# Antibody Fv substitutions against a bacterial YCII-related domain-containing protein

Target, a bacterial YCII-related domain-containing protein: MPDFMFVYHGGKPPESQEAIDKAMAAWGKWMQDHGPALTDAGNPVGMSKTVTSSGTTDNGGANPVSGYSIVSAADIAEACRIASSNPMVAGGGSVEVAEIVPISM

Starting Fv, with the heavy chain (HC) and light chain (LC) each numbered sequentially: VH: QVQLQQSGAELVKPGASVKLSCKASGYTFTDFDMYWVKQRPGQGLEWIGEIDPDDGYTNFNEKFKSKATLTVDKSSSTAYMQLSSLTSEDSAVYYCTRDFFFQYWGQGTLVTVSA VL: DIQMTQSPASLSVSVGETVTITCRASENVLILLAWYQQKQGKSPQLLVYAASILKDGVPSRFSGSGSGTQYSLKINSLQSEDFGSYYCQHNFGPQLTFGGGTKLEIK

All structures and effects on binding are computed by a model rather than measured.

## CDR-H3, CDR-H1 and CDR-L1 along the target's helical surface

Trial 1 makes HC Arg98His in CDR-H3, and predicted binding is essentially unchanged. The arginine forms a salt bridge with target Asp21, whereas histidine finds no stable partner. Elsewhere, HC Glu50 gains a salt bridge with target Lys29 and HC Tyr104 settles against target Asp21, which may offset the loss. The starting design remains the parent sequence, the best so far, on which each trial is built and against which it is judged.

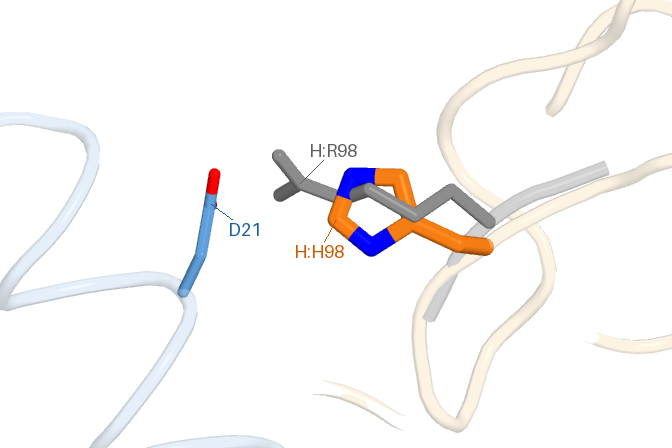
HC Arg98His beside target Asp21, with the old side chain in gray, the new one in orange and the target in blue. Throughout, dashed lines are the polar contacts of just the one model drawn; some don't hold up in repeat predictions, and the text doesn't count them.

In trial 2, LC Leu32Tyr in CDR-L1 reduces predicted binding. Leucine lies against target Met31 and Gln32; tyrosine keeps Met31 but trades Gln32 for Leu38 and Ala41. The backbone hydrogen bond between LC Asn91 and target Gln32 disappears, as does the contact of LC Leu30 with target Gly35. The larger ring probably displaces its neighbours, and leucine is retained.

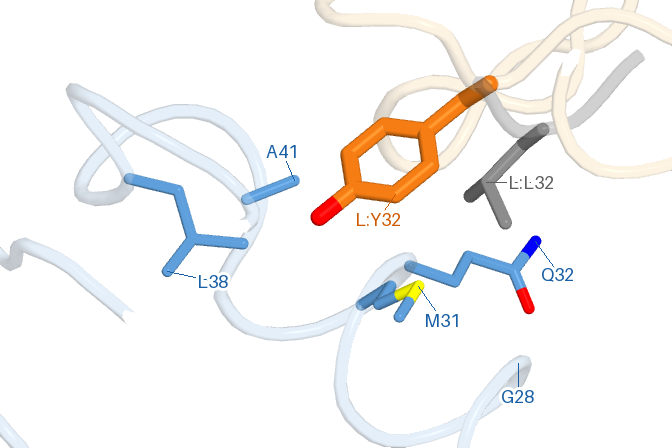
LC Leu32Tyr with target Met31, Gln32, Leu38 and Ala41.

Trial 3 combines HC Thr28Ser and HC Phe32Tyr in CDR-H1 with LC Leu30Thr in CDR-L1. Predicted binding is much weaker, and none is kept. Serine loses the threonine's hydrogen bond to target Glu18. The ring at HC 32 shifts from target Glu18, Asp21 and Lys22 to Asp21 and Ala25, while LC Thr30 only grazes target Gly35 and Leu38, which leucine covers. Both ends of the site appear to loosen, though no single substitution can be blamed.

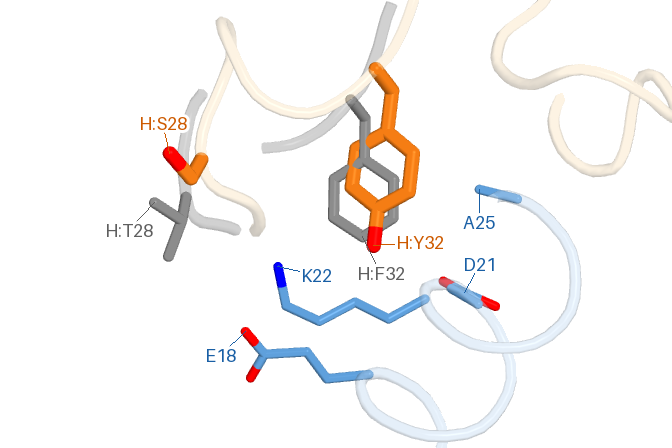
HC Phe32Tyr and HC Thr28Ser with target Glu18, Asp21, Lys22 and Ala25.

With HC Phe101Arg in CDR-H3, trial 4 greatly reduces predicted binding. Arginine still lies against target Met24 and adds a salt bridge with target Asp21, but HC Tyr104 loses its hydrogen bond to that aspartate. A flexible, charged side chain is probably a poor replacement for an aromatic ring beside methionine, even with a new ion pair. Phenylalanine stays.

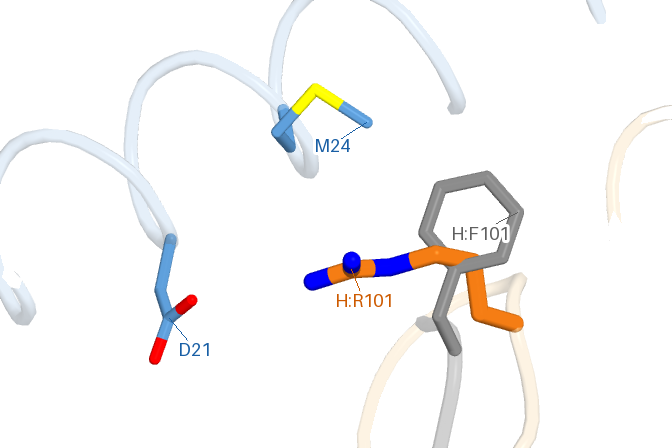
HC Phe101Arg with target Asp21 and Met24.

Trial 5 introduces HC Phe101Gly, LC Leu30Asp and, in CDR-L3, LC Phe92Trp. Predicted binding is far weaker, and the set is discarded. In the parent sequence, HC Phe101 touches target Met24, LC Leu30 touches target Gly35 and Leu38, and LC Phe92 also meets Gly35. The variant cannot be placed reliably, so its contacts are unknown. Removing a ring and putting a charge beside a nonpolar patch are both plausible costs.

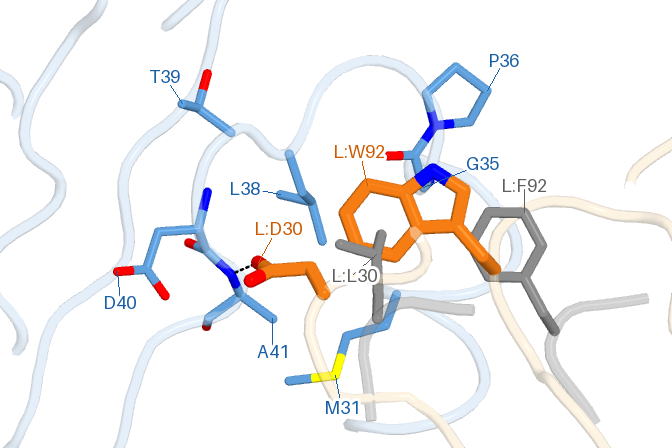
LC Leu30Asp and LC Phe92Trp with target residues including Met31, Gly35, Pro36 and Leu38.

Trial 6 joins HC Gly26Asn in CDR-H1, HC Arg98Lys in CDR-H3 and LC Ile31Trp in CDR-L1, giving weaker predicted binding. HC 26 remains only marginally in contact with target Glu18, and lysine preserves the salt bridge with target Asp21. Tryptophan keeps the isoleucine's contact with target Met31 and adds Ala41. These contacts do not explain the decline, and the parent sequence stands.

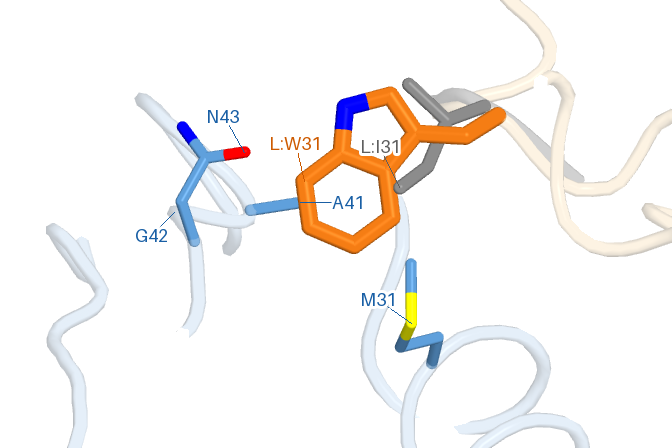
LC Ile31Trp with target Met31, Ala41, Gly42 and Asn43.

Trial 7 places HC Tyr104Arg at the end of CDR-H3, and predicted binding is reduced. A hydrogen bond to target Asp21 becomes a salt bridge, and further bridges join HC Arg98 to target Glu18 and HC Glu50 to target Lys29. However, HC Thr28 loses its hydrogen bond to Glu18. Exposed ion pairs compete with water and may not repay this rearrangement. Tyrosine is kept.

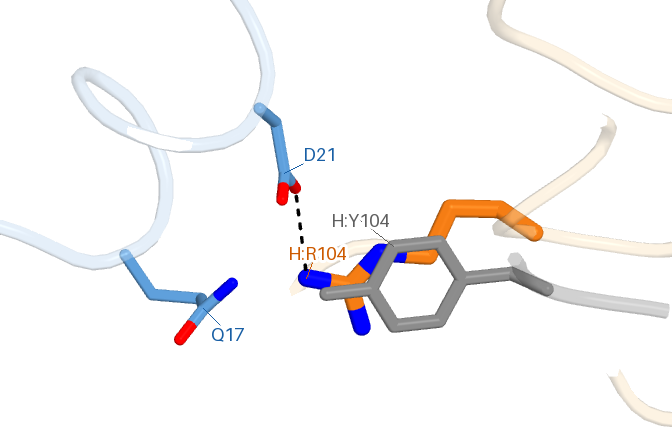
HC Tyr104Arg with target Gln17 and Asp21.

HC Phe32Glu, in trial 8, makes predicted binding much weaker and is dropped. Phenylalanine rests against target Glu18, Asp21 and Lys22, while the variant has no dependable bound structure. Glutamate likely both gives up that packing and brings a negative charge close to the target's acidic side chains.

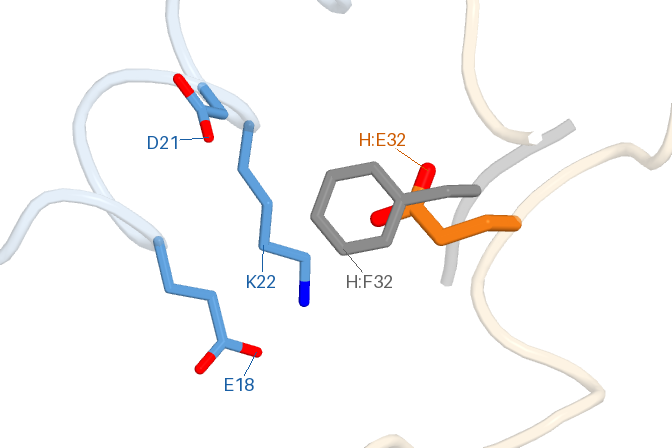
HC Phe32Glu with target Glu18, Asp21 and Lys22.

## The light-chain loops and the centre of the site

Trial 9 brings together HC Asp52Glu in CDR-H2, LC Leu30Phe and LC Leu32Phe. Predicted binding is reduced, so none carries forward. HC 52 goes from no stable contact to a glancing one with target Lys29. LC Phe30 loses target Leu38 and only brushes Gly35, and LC Phe32 holds target Met31 without Gln32. Leucines may fit this surface better than flat rings, although the substitutions are not tested separately.

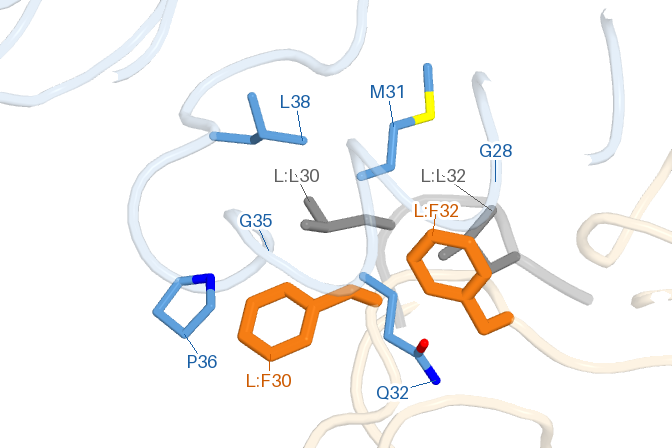
LC Leu30Phe and LC Leu32Phe with target Met31, Gln32, Gly35 and Leu38.

For HC Tyr104Ser with LC Asn91Leu in CDR-L3, trial 10 gives weaker predicted binding. The short serine loses the tyrosine's hydrogen bond to target Asp21. LC 91 keeps its hydrogen bond to target Gln32, as a bond made through the backbone can. The loss at Asp21 is the visible cost, but the leucine may also contribute. Neither is adopted.

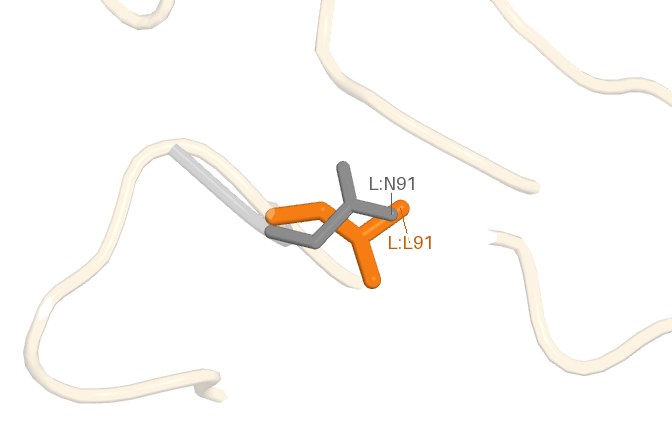
LC Asn91Leu, with no target residue near enough to be drawn.

Trial 11 makes HC Asp99Asn in CDR-H3, and predicted binding is sharply reduced. Aspartate sits near the like charge of target Asp21; asparagine removes that pairing and skims target Ala25. Meanwhile, LC Leu30 loses target Gly35, and LC Leu32 and LC Asn91 lose their contacts with target Gln32. The aspartate, which is retained, may help shape the loop so that both chains sit well. An apparent repulsion is not always worth removing.

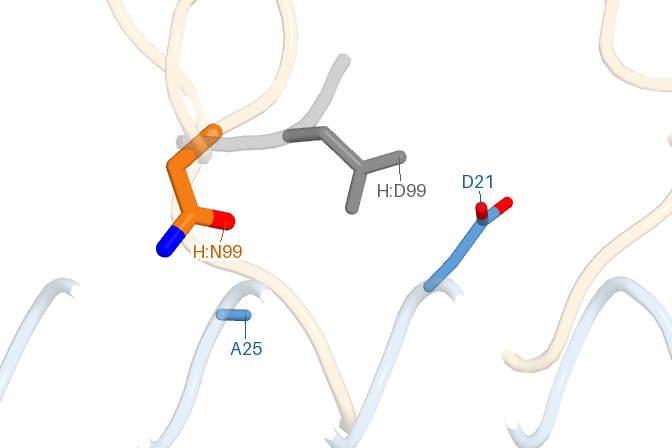
HC Asp99Asn with target Asp21 and Ala25.

In trial 12, LC Phe92Tyr in CDR-L3 improves predicted binding and enters the parent sequence. Either ring lies against target Gly35, where the lack of a side chain allows a close approach, and the added hydroxyl may suit the exposed backbone there. HC Glu50 also gains a salt bridge with target Lys29. That bridge appears without an improvement in trials 1 and 7, so it cannot by itself explain the result.

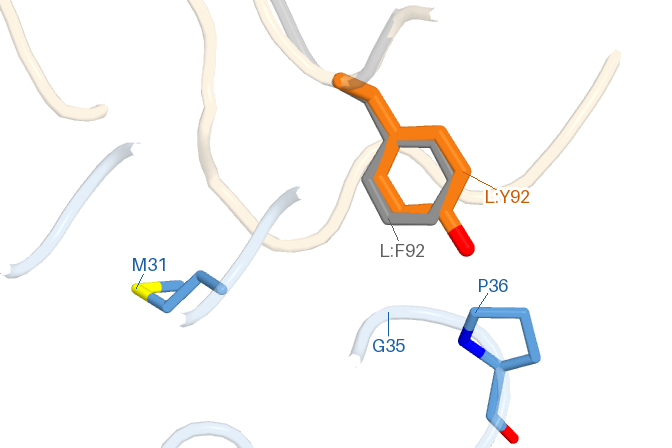
LC Phe92Tyr with target Met31, Gly35 and Pro36.

## CDR-H1, CDR-H3 and CDR-L1 around target Glu18, Met24 and Met31

Trial 13 combines HC Asp31Asn in CDR-H1 with HC Phe100Ile and HC Gln103Asp in CDR-H3. Predicted binding is stronger, and all three join the parent sequence. HC Asp31 forms a salt bridge with target Lys22 but lies near the negative target Glu18; neutral asparagine hydrogen-bonds to both and rests against Lys22. Isoleucine covers the same target residues as phenylalanine: Ala25, Gly28, Lys29 and Gln32.

At HC 103, a hydrogen bond to target Asp21 gives way to a close like charge. HC Tyr104 also loses its bond to that residue, and HC Asp99 is no longer near it. Relief of repulsion at HC 31 is a plausible source of the gain, but the credit belongs to the set.

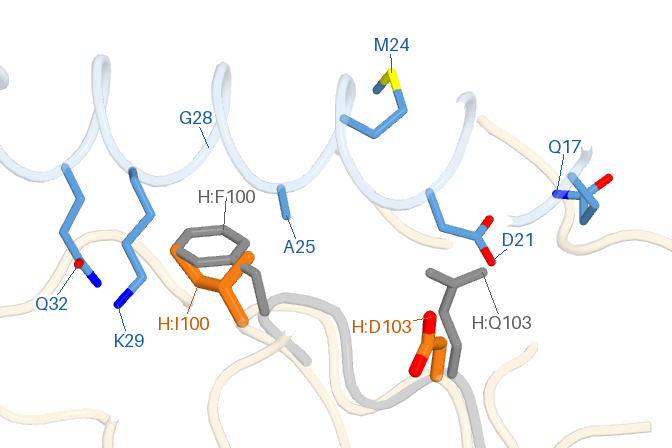
HC Phe100Ile and HC Gln103Asp with target Asp21, Ala25, Gly28, Lys29 and Gln32.

Trial 14 pairs HC Phe101Trp with LC Val29Ile in CDR-L1; predicted binding is improved, and both carry forward. Tryptophan keeps the contact with target Met24, extends over Gly28 and hydrogen-bonds to the Met24 backbone, which a phenyl ring has no donor to do. HC Asp99 now meets target Ala25, while HC Asn31 loses its hydrogen bond to target Lys22. LC 29 has no stable target contact in either form, making tryptophan the likelier contributor, although it is not tested alone.

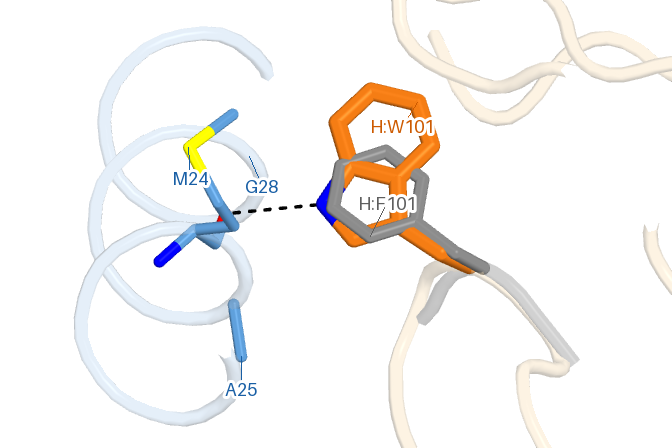
HC Phe101Trp with target Met24, Ala25 and Gly28.

LC Leu32Trp, in trial 15, greatly reduces predicted binding. Like leucine, tryptophan touches target Met31, and it also reaches Ala41. The backbone hydrogen bond to target Gln32 moves from LC Asn91 to LC Gly93, LC Tyr92 meets target Pro36, and HC Ile100 loses target Ala25. As with tyrosine here, extra bulk seems to shift the surrounding loops. Leucine stays.

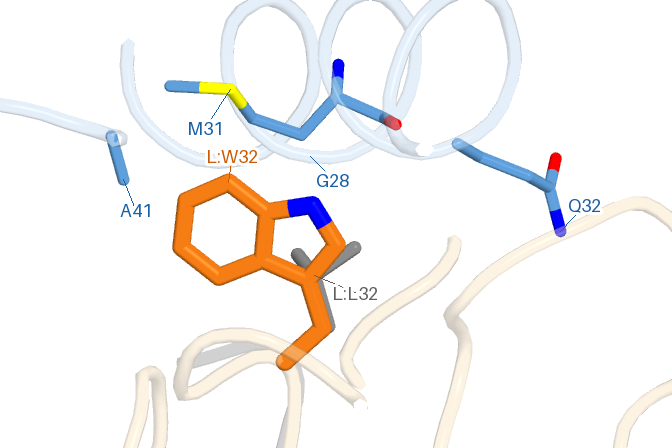
LC Leu32Trp with target Gly28, Met31, Gln32 and Ala41.

Trial 16 makes HC Thr28Lys, HC Trp101Leu and LC Leu30Asn, and predicted binding is far weaker. The replaced residues supply, respectively, hydrogen bonding to target Glu18, the hold on target Met24 and Gly28, and nonpolar contact with target Gly35 and Leu38. The variant's placement is too uncertain to show what survives. Disturbing the middle and both ends together probably costs too much, and the set is discarded.

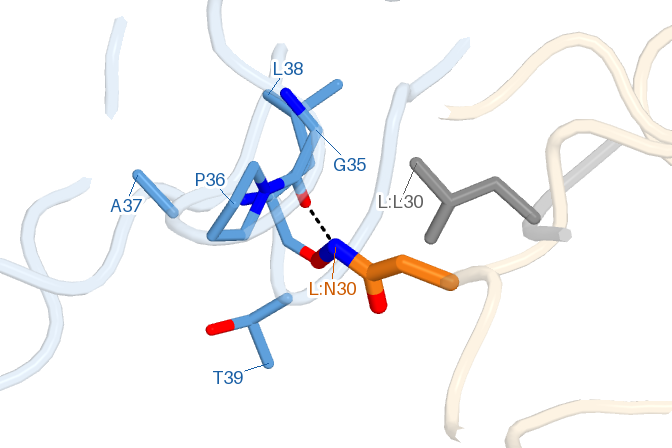
LC Leu30Asn with target Gly35, Pro36, Ala37, Leu38 and Thr39.

With HC Tyr27Arg in CDR-H1, trial 17 yields weaker predicted binding. Both side chains only graze target Glu18, and no salt bridge forms. HC Thr28 loses its backbone hydrogen bond to Glu18, HC Phe32 shifts from Glu18 toward target Ala25, and HC Asn31 comes off target Lys22. New light-chain contacts with target Met24 and Met31 apparently do not compensate. The tyrosine, which may support the shape of CDR-H1, is kept.

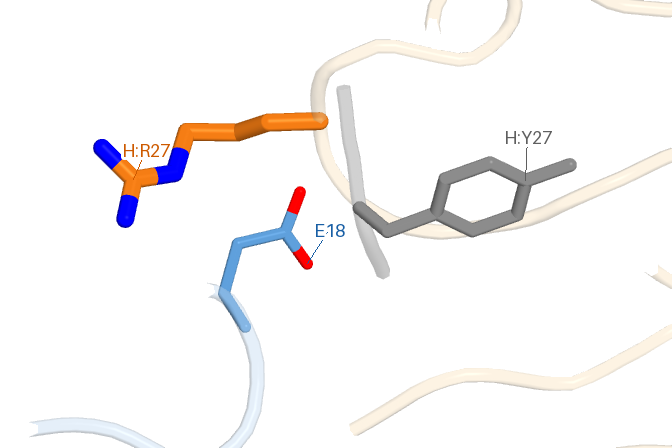
HC Tyr27Arg with target Glu18.

## The whole interface

The best design comes from trial 14 and carries HC Asp31Asn, Phe100Ile, Phe101Trp and Gln103Asp, together with LC Val29Ile and Phe92Tyr. Its predicted binding is much stronger than that of the starting Fv, and its interface is modelled with confidence.

Final sequence: VH: QVQLQQSGAELVKPGASVKLSCKASGYTFTNFDMYWVKQRPGQGLEWIGEIDPDDGYTNFNEKFKSKATLTVDKSSSTAYMQLSSLTSEDSAVYYCTRDIWFDYWGQGTLVTVSA VL: DIQMTQSPASLSVSVGETVTITCRASENILILLAWYQQKQGKSPQLLVYAASILKDGVPSRFSGSGSGTQYSLKINSLQSEDFGSYYCQHNYGPQLTFGGGTKLEIK

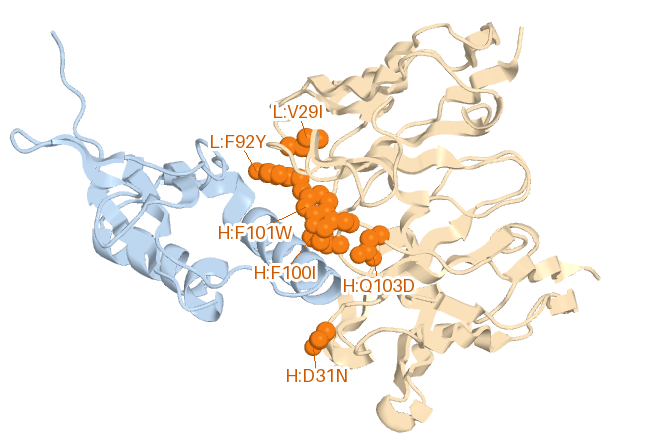
The final complex, with the target in pale blue, the binder in pale orange and side chains that differ from the start as orange spheres.

At the centre of the site, the predictions favor a large aromatic at HC 101 against target Met24 and Gly28, with tryptophan also able to bond to the backbone. LC Tyr49 flanks target Met24, and a hydrophobic HC 100 covers the stretch from target Ala25 to Gln32. Target Lys29 takes salt bridges from HC Asp33 and Glu50 and a hydrogen bond from HC Tyr35.

Around target Glu18, Asp21 and Lys22, the favored arrangement has neutral hydrogen-bonding residues at HC 28 and 31 and phenylalanine at HC 32. HC Arg98 pairs with Asp21, though histidine is tolerated. Around target Met31, Gly35 and Leu38, the predictions favor leucines at LC 30 and 32 and tyrosine at LC 92, which in the final design hydrogen-bonds to the Gly35 backbone. The LC Asn91 backbone holds target Gln32.

The predictions argue against aromatic bulk at LC 32, an acid at HC 32, and arginine at HC 27, 101 or 104, despite the acidic target residues nearby. Smaller side chains at HC 101 and polar ones at LC 30 also fare poorly, though they are tested only in combinations. Finally, the predictions favor keeping HC Tyr27 and Asp99, which seem to matter more than their direct contacts suggest.